# A minibinder against flavodoxin

Flavodoxin target: MSKSLIIYFSRADENYAVGYIEKGNTEITAEYVQELTGADMFKVEPLVPYSAEYNKCIEEAKVRVGNAPIKEELPDISEYDTVFVMSPIYWGTYAPEVETAIEGVDFSGKTIRVISTHEGSGLGSMVSDVKNICKGANVDSRGLAIKGTQVKDSKKIIQAWL

Starting binder: REELEKYFETLSKKERVELFEIAFKIMKKLGMPVKYGASLAENFEEIAEKLGAAGMSPKEQVELFKKLAQ

A model of the two together, with the target as the first chain:
């Protein structure tokens, strides 16, 4: 039996296209992946919360590129065969905290699958950025991008993509 | 669009952030709506069409846009 892990960042507050939301699009998406796969879930939490206002959030994400501390490091992942890396798209790629979570972790021999949530940008450079930082992993080049307005109805799309 | 996407994958995350800011600056100067949710490639394509530069390579577009944003 293979084991799967979901590594995700998600933010609820004000968003560009969908406006204010109570549960983040990436969290909803991660819950669907968990329901379909039985994966364990690891939520990446910024050490300093993002501002609720969208414009402030995107400026904070810009400043944090390359220096985005998180509350908790990943646990021992040696048991997992498949890892889902999931994030909203900030400035054309994953949130900077996602990089902190996966940077320096040994993903050798594992399959990494990438899912973005976005408001028009698709996957951006997220797949290539995951490939670059997770050297030696088998990163599936076929990522899935789910537009925020479609997230609540996306379970069948996710199931077909898996 | 695929040419732009491939070129941008060769850049660092900080370089891509810089290019987003350049694109937004040019869009404001040209009176174009700024689309904060669009991809970098989509933003570049829209600017290139407005400027008649769609035939330029991604690298040439970057050089042109950097000059225009100054």
């Amino acid at each position: 039996m293979s084991k799967s892990l979901i590594i995700y960042f998600s933010r609820a507050d004000e968003n560009y296209a969908v406006g204010y939301i109570e549960k983040g699009n990436t969290e909803i998406t991660a819950e669907y992946v968990q329901e379909l796969t039985g994966a364990d879930m690891f939520k990446v939490e910024p050490l300093v919360p993002y501002s609720a206002e969208y414009n402030k959030c995107i400026e904070e994400a810009k400043v944090r590129v390359g220096n985005a501390p998180i509350k908790e490091e990943l646990p021992d992942i040696s048991e997992y065969d498949t890892v889902f890396v999931m994030s909203p798209i900030y400035w054309g790629t994953y949130a900077p905290e996602v990089e902190t979570a996966i940077e320096g972790v040994d993903f050798s021999g594992k399959t990494i699958r990438v899912i973005s949530t976005h408001e028009g940008s698709g996957l951006g450079s997220m797949v290539s950025d995951v490939k670059n930082i997770c050297k030696g992993a088998n990163v599936d080049s076929r990522g899935l991008a789910i537009k925020g307005t479609q997230v609540k109805d996306s379970k069948k799309i996710i199931q077909a993509w898996l | 669009r695929e040419e732009l996407e491939k070129y941008f994958e060769t850049l660092s995350k900080k370089e891509r952030v810089e290019l987003f800011e350049i694109a937004f600056k040019i869009m404001k100067k040209l009176g174009m709506p700024v689309k904060y949710g669009a991809s970098l490639a989509e933003n570049f394509e829209e600017i290139a069409e407005k400027l008649g530069a769609a035939g330029m390579s991604p690298k040439e577009q970057v050089e042109l846009f950097k000059k225009l944003a100054q």

All structures here are modeled, so every effect on binding is a prediction rather than a measurement.

## Binder helix 2 and position 56

Q: Val17, in binder helix 2, rests against the target's Lys62 and Trp91. Is V17E predicted to favor binding or disfavor it?

A: It strongly disfavors it, and the parent (the best design so far) is unchanged. No reliable complex emerges, probably because a carboxylate is costly to bury against tryptophan.

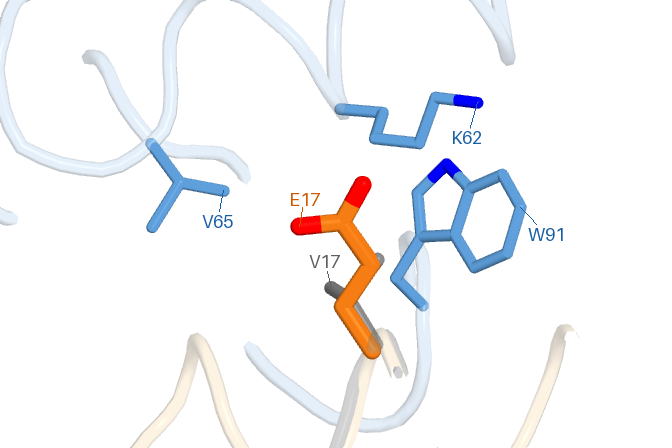
V17E overlaid on the parent's pose near target Lys62, Val65 and Trp91, with the old side chain gray, the new one orange and target residues blue. In every panel, a dashed line is a polar contact in that particular model; the text goes by what most predictions agree on, which may be fewer bonds.

Q: The binder's Met56, in a loop, makes no lasting target contact. Should the M56L mutant be considered a downgrade?

A: No, it is predicted to be a lateral move, and Met56 stays. Leucine likewise has no persistent contact.

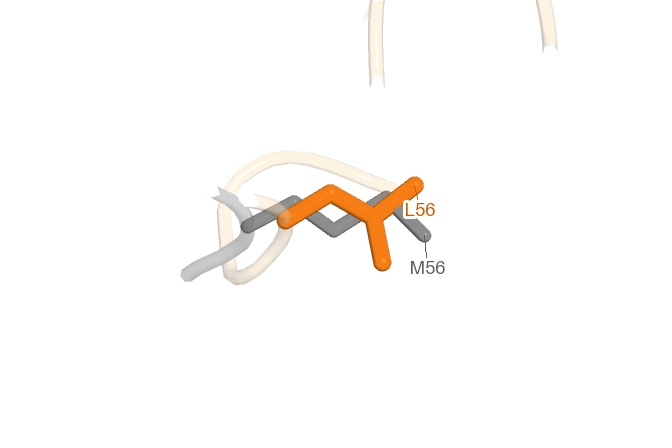
M56L, with no target residue near enough to draw.

Q: If the parent acquires V17I, altering the side chain against target Lys62 and Trp91, which way would binding move?

A: Upward, most likely, and this mutant becomes the parent. Isoleucine keeps both partners, and its extra carbon may fill the space better. Binder Glu21 now lies near the like-charged target Glu59.

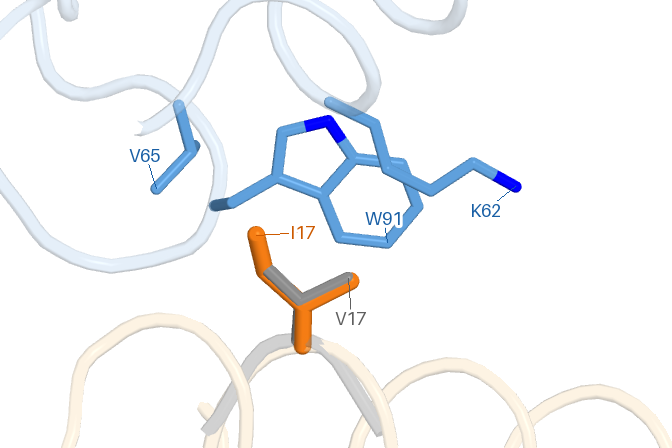
V17I beside target Lys62, Val65 and Trp91.

Q: Binder Glu21, in helix 2, touches target Trp91 and Lys62, forming a salt bridge with the latter. Does E21D help or hurt?

A: It hurts predicted binding and is dropped. Aspartate keeps the salt bridge and avoids Glu59 but loses both packing contacts, suggesting that reach matters alongside charge.

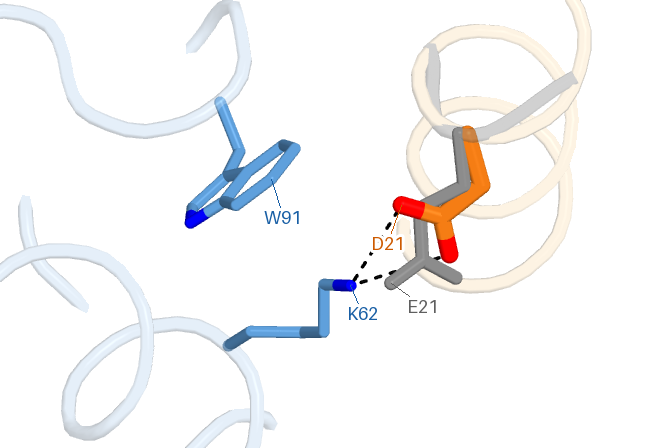
E21D beside target Lys62 and Trp91.

Q: Binder Ile17 sits against target Lys62 and Trp91. Is I17T a step down?

A: Yes, a large predicted one, so Ile17 stays. The binder finds no dependable placement. Threonine is branched like valine, but its hydroxyl probably suits this nonpolar contact poorly.

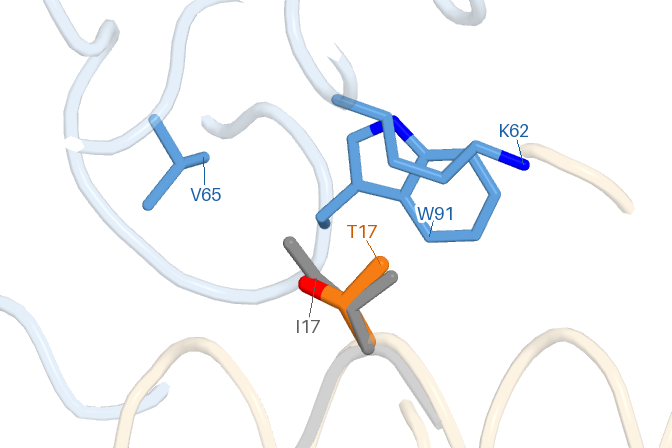
I17T beside target Lys62, Val65 and Trp91.

Q: Binder Glu21 pairs with target Lys62, Phe24 in the same helix leans on target Trp91, and loop residue Ala38 grazes target Gly120 and Ser121. Where would E21V/F24V/A38S take binding?

A: Sharply downward in the prediction, and the mutant is discarded. Its binding mode is uncertain. Losing a charge and an aromatic ring could explain this, though no mutation is isolated.

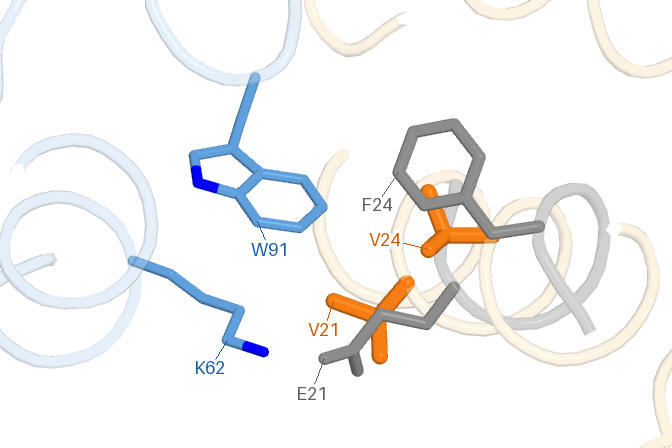
E21V and F24V beside target Lys62 and Trp91.

Q: In binder helix 2, Arg16 and Glu21 form salt bridges with target Asp129 and Lys62, while Phe24 meets target Trp91. Does R16E/E21R/F24L favor binding?

A: It is predicted to disfavor it greatly and is not kept. No convincing complex forms. Both reversals would put like charges together, but their effects cannot be separated from that of F24L.

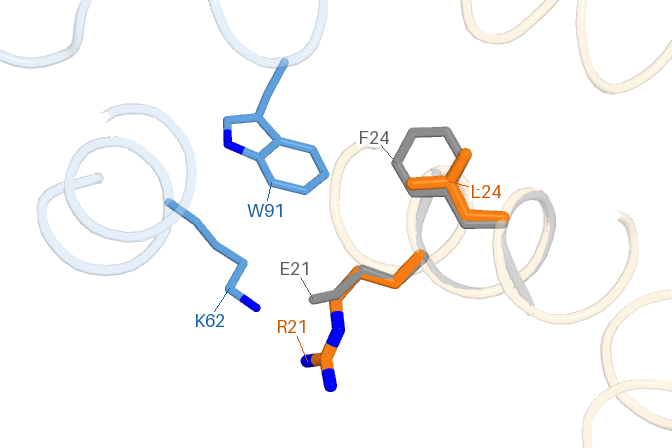
E21R and F24L overlaid on the parent's pose near target Lys62 and Trp91.

## The loop by target Tyr16, and the helices

Q: The binder's loop residue Tyr36 lies against the target's Tyr16. Does Y36K count as a downgrade?

A: No, it is a predicted upgrade and the new parent. Lys36 still touches Tyr16, adds a backbone hydrogen bond to it, and hydrogen-bonds to target Asn55. A flexible chain with a polar tip seems to suit this spot.

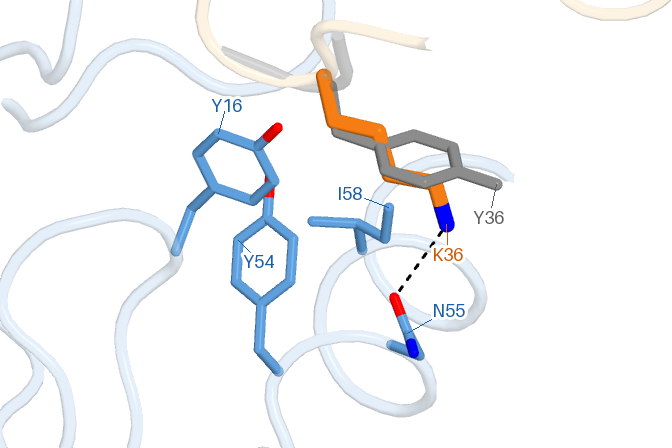
Y36K among target Tyr16, Tyr54, Asn55 and Ile58.

Q: Suppose E21Y replaces the binder glutamate that contacts target Lys62 and Trp91. Which way does binding go?

A: Steeply downward, by prediction, so Glu21 stays. The modeled complex is unreliable. Tyrosine cannot form the salt bridge, and its ring may crowd the site.

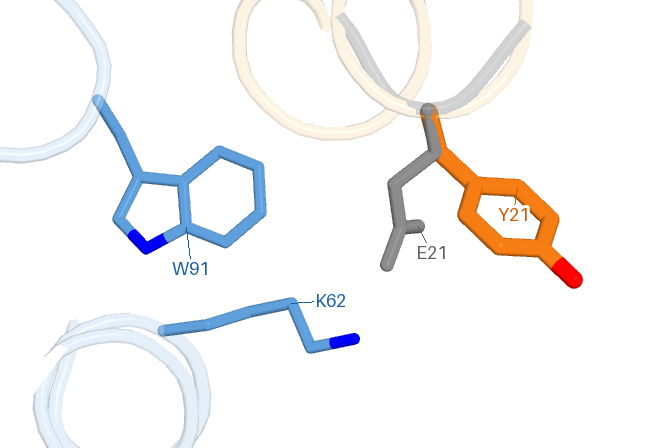
E21Y overlaid on the parent's pose near target Lys62 and Trp91.

Q: The binder's loop residue Lys35 only brushes target Tyr16. Does K35N help or hinder?

A: It helps predicted binding and is carried forward. Asparagine makes the same faint contact, so the contacts do not explain the gain.

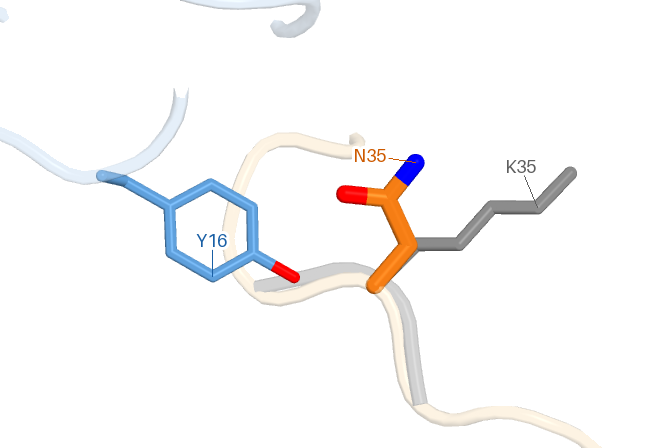
K35N near target Tyr16.

Q: Binder Glu9, in helix 1, touches target Ser128, while loop residue Ala54 and Leu64 in helix 4 have no regular target partners. Is E9Q/A54S/L64K a downgrade?

A: No, it is an expected upgrade, and all three mutations join the parent. Gln9 still touches Ser128, and the other two gain no steady contact. Neither the cause nor the responsible mutation is evident.

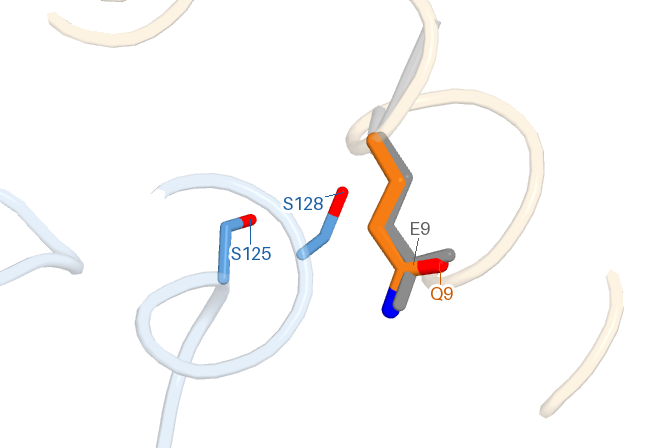
E9Q beside target Ser125 and Ser128.

## The loop by target Ser121

Q: The binder's loop residue Ser39 nestles against target Ser121. With S39F, where would binding head?

A: Far downward, most likely, and the parent stands. Phe39 touches target Ser121 and Gly122, and binder Lys13 gains a hydrogen bond to target Tyr94. However, binder Val34 and Lys36 lose their backbone hydrogen bonds to target Tyr16, and binder Arg16 stops packing against target Ser125. The ring may push the loop out of position.

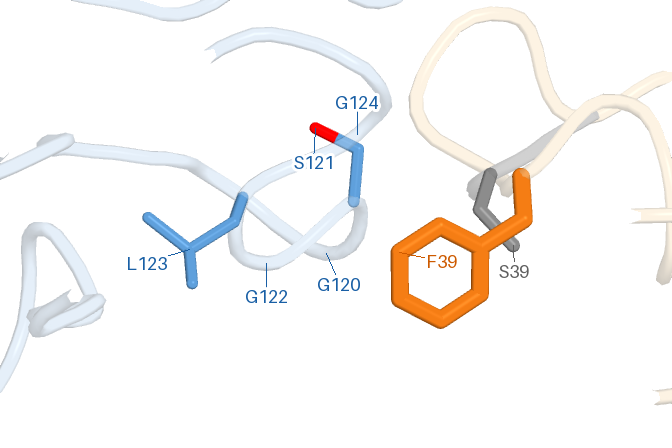
S39F beside the target stretch from Gly120 to Gly124.

Q: Does S39Y, at that same contact with target Ser121, favor binding or disfavor it?

A: It heavily disfavors predicted binding, so Ser39 remains. Tyr39 touches target Ser121 and Gly124, and binder Gly37 gains a backbone hydrogen bond to Ser121. Both backbone bonds to target Tyr16 vanish again, along with Lys36's packing there, which points to bulk as the shared problem.

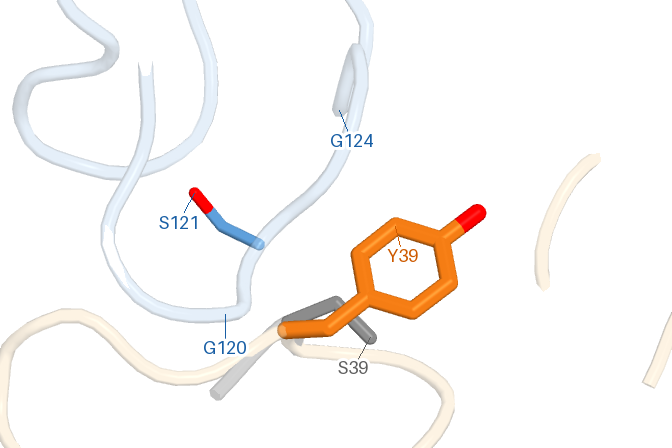
S39Y beside target Gly120, Ser121 and Gly124.

## Helix 2 and the loop together

Q: Would I17D, at the binder's contact with target Lys62 and Trp91, be a step down?

A: Yes, a large one by prediction, and it is dropped. No trustworthy arrangement appears. As with glutamate, the nearby lysine apparently cannot offset burying a charge.

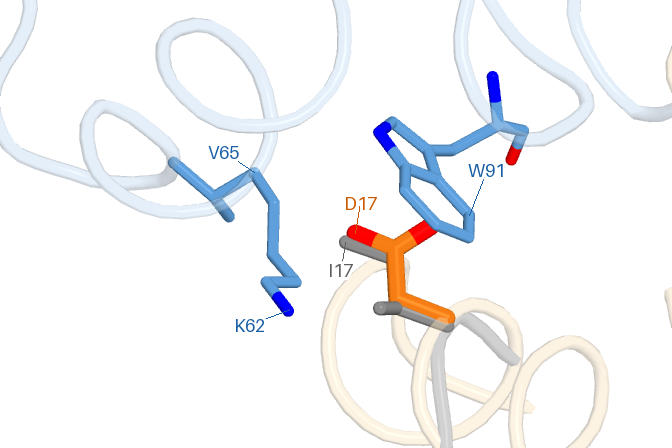
I17D overlaid on the parent's pose near target Lys62, Val65 and Trp91.

Q: Binder Arg16 contacts target Ser125 and Asp129, Glu21 contacts target Lys62 and Trp91, and Asn35 skims target Tyr16. How would R16Q/E21D/N35F move binding?

A: Far downward, the modeling suggests, leaving the parent unchanged. The binder's placement is uncertain. E21D alone hurt an earlier parent, and losing Arg16's charge may add to that, but each mutation's share is unknown.

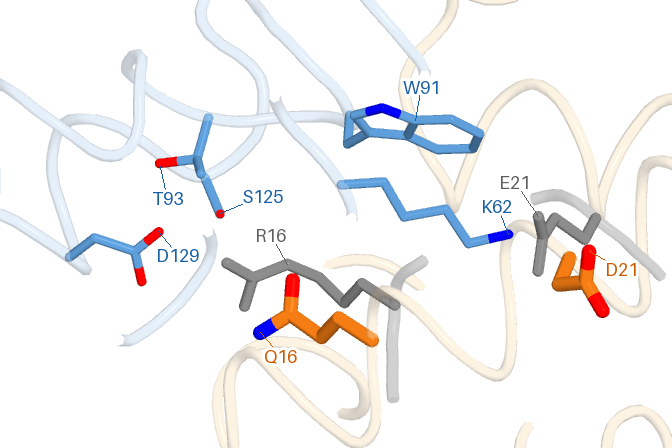
E21D and R16Q near target Lys62, Trp91, Ser125 and Asp129.

Q: Binder Lys14, in helix 2, touches target Val65. Lys36 engages target Tyr16, Tyr54 and Asn55, and Gly37 hydrogen-bonds backbone to backbone with target Gly120 and Ser121. Does K14F/K36R/G37A help or hurt?

A: It hurts predicted binding and is not adopted. Phe14 still meets Val65, but Arg36 retains only packing against Tyr16. Ala37 touches target Tyr16 and Glu119 and keeps the Ser121 bond, while losing the one to Gly120. Binder Val34 loses its bond to Tyr16. Fewer loop hydrogen bonds plausibly explain the decline, though no single mutation can be blamed.

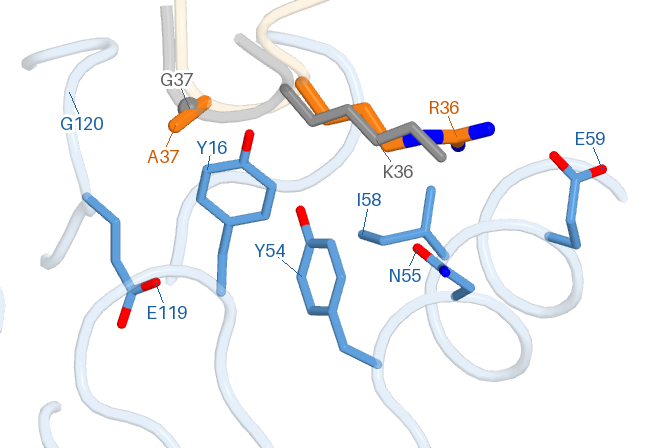
K36R and G37A near target Tyr16, Tyr54, Asn55, Glu119 and Gly120.

## What flavodoxin wants from a binder

The best design carries E9Q/V17I/K35N/Y36K/A54S/L64K. It is predicted to bind far better than the starting binder, with a confidently modeled interface.

Final binder: REELEKYFQTLSKKERIELFEIAFKIMKKLGMPVNKGASLAENFEEIAEKLGASGMSPKEQVEKFKKLAQ

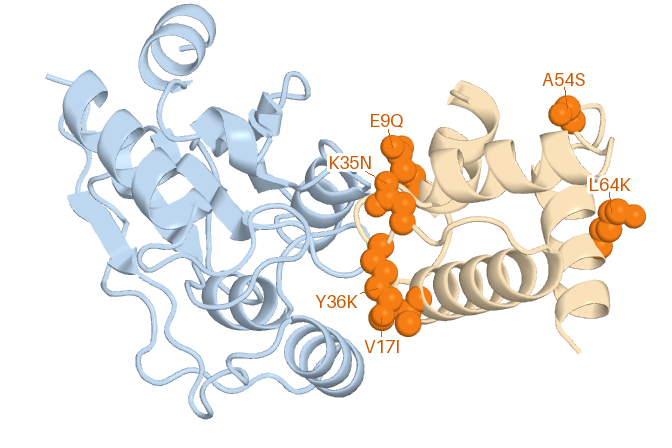
The final complex, with the target pale blue, the binder pale orange and side chains changed from the start shown as orange spheres.

The predictions favor a nonpolar helix face against target Trp91, with isoleucine the best residue tried at binder position 17. Binder Phe20 and Phe24 also cover Trp91, though neither is tested alone. Around them, the favored design pairs binder Glu21 with target Lys62, Arg16 with target Asp129, and Lys13 with target Glu99. Of these, only Glu21 is probed singly, and both its length and charge seem useful.

In the binder loop, the predictions favor Asn35, Lys36 reaching target Asn55, and a small residue at 39, with the backbone bonded to target Tyr16 through Val34 and Lys36 and to target Gly120 and Ser121 through Gly37. They argue against polar or acidic residues at 17, aspartate or tyrosine at 21, aromatic rings at 39, and changes that sacrifice the loop's backbone hydrogen bonds.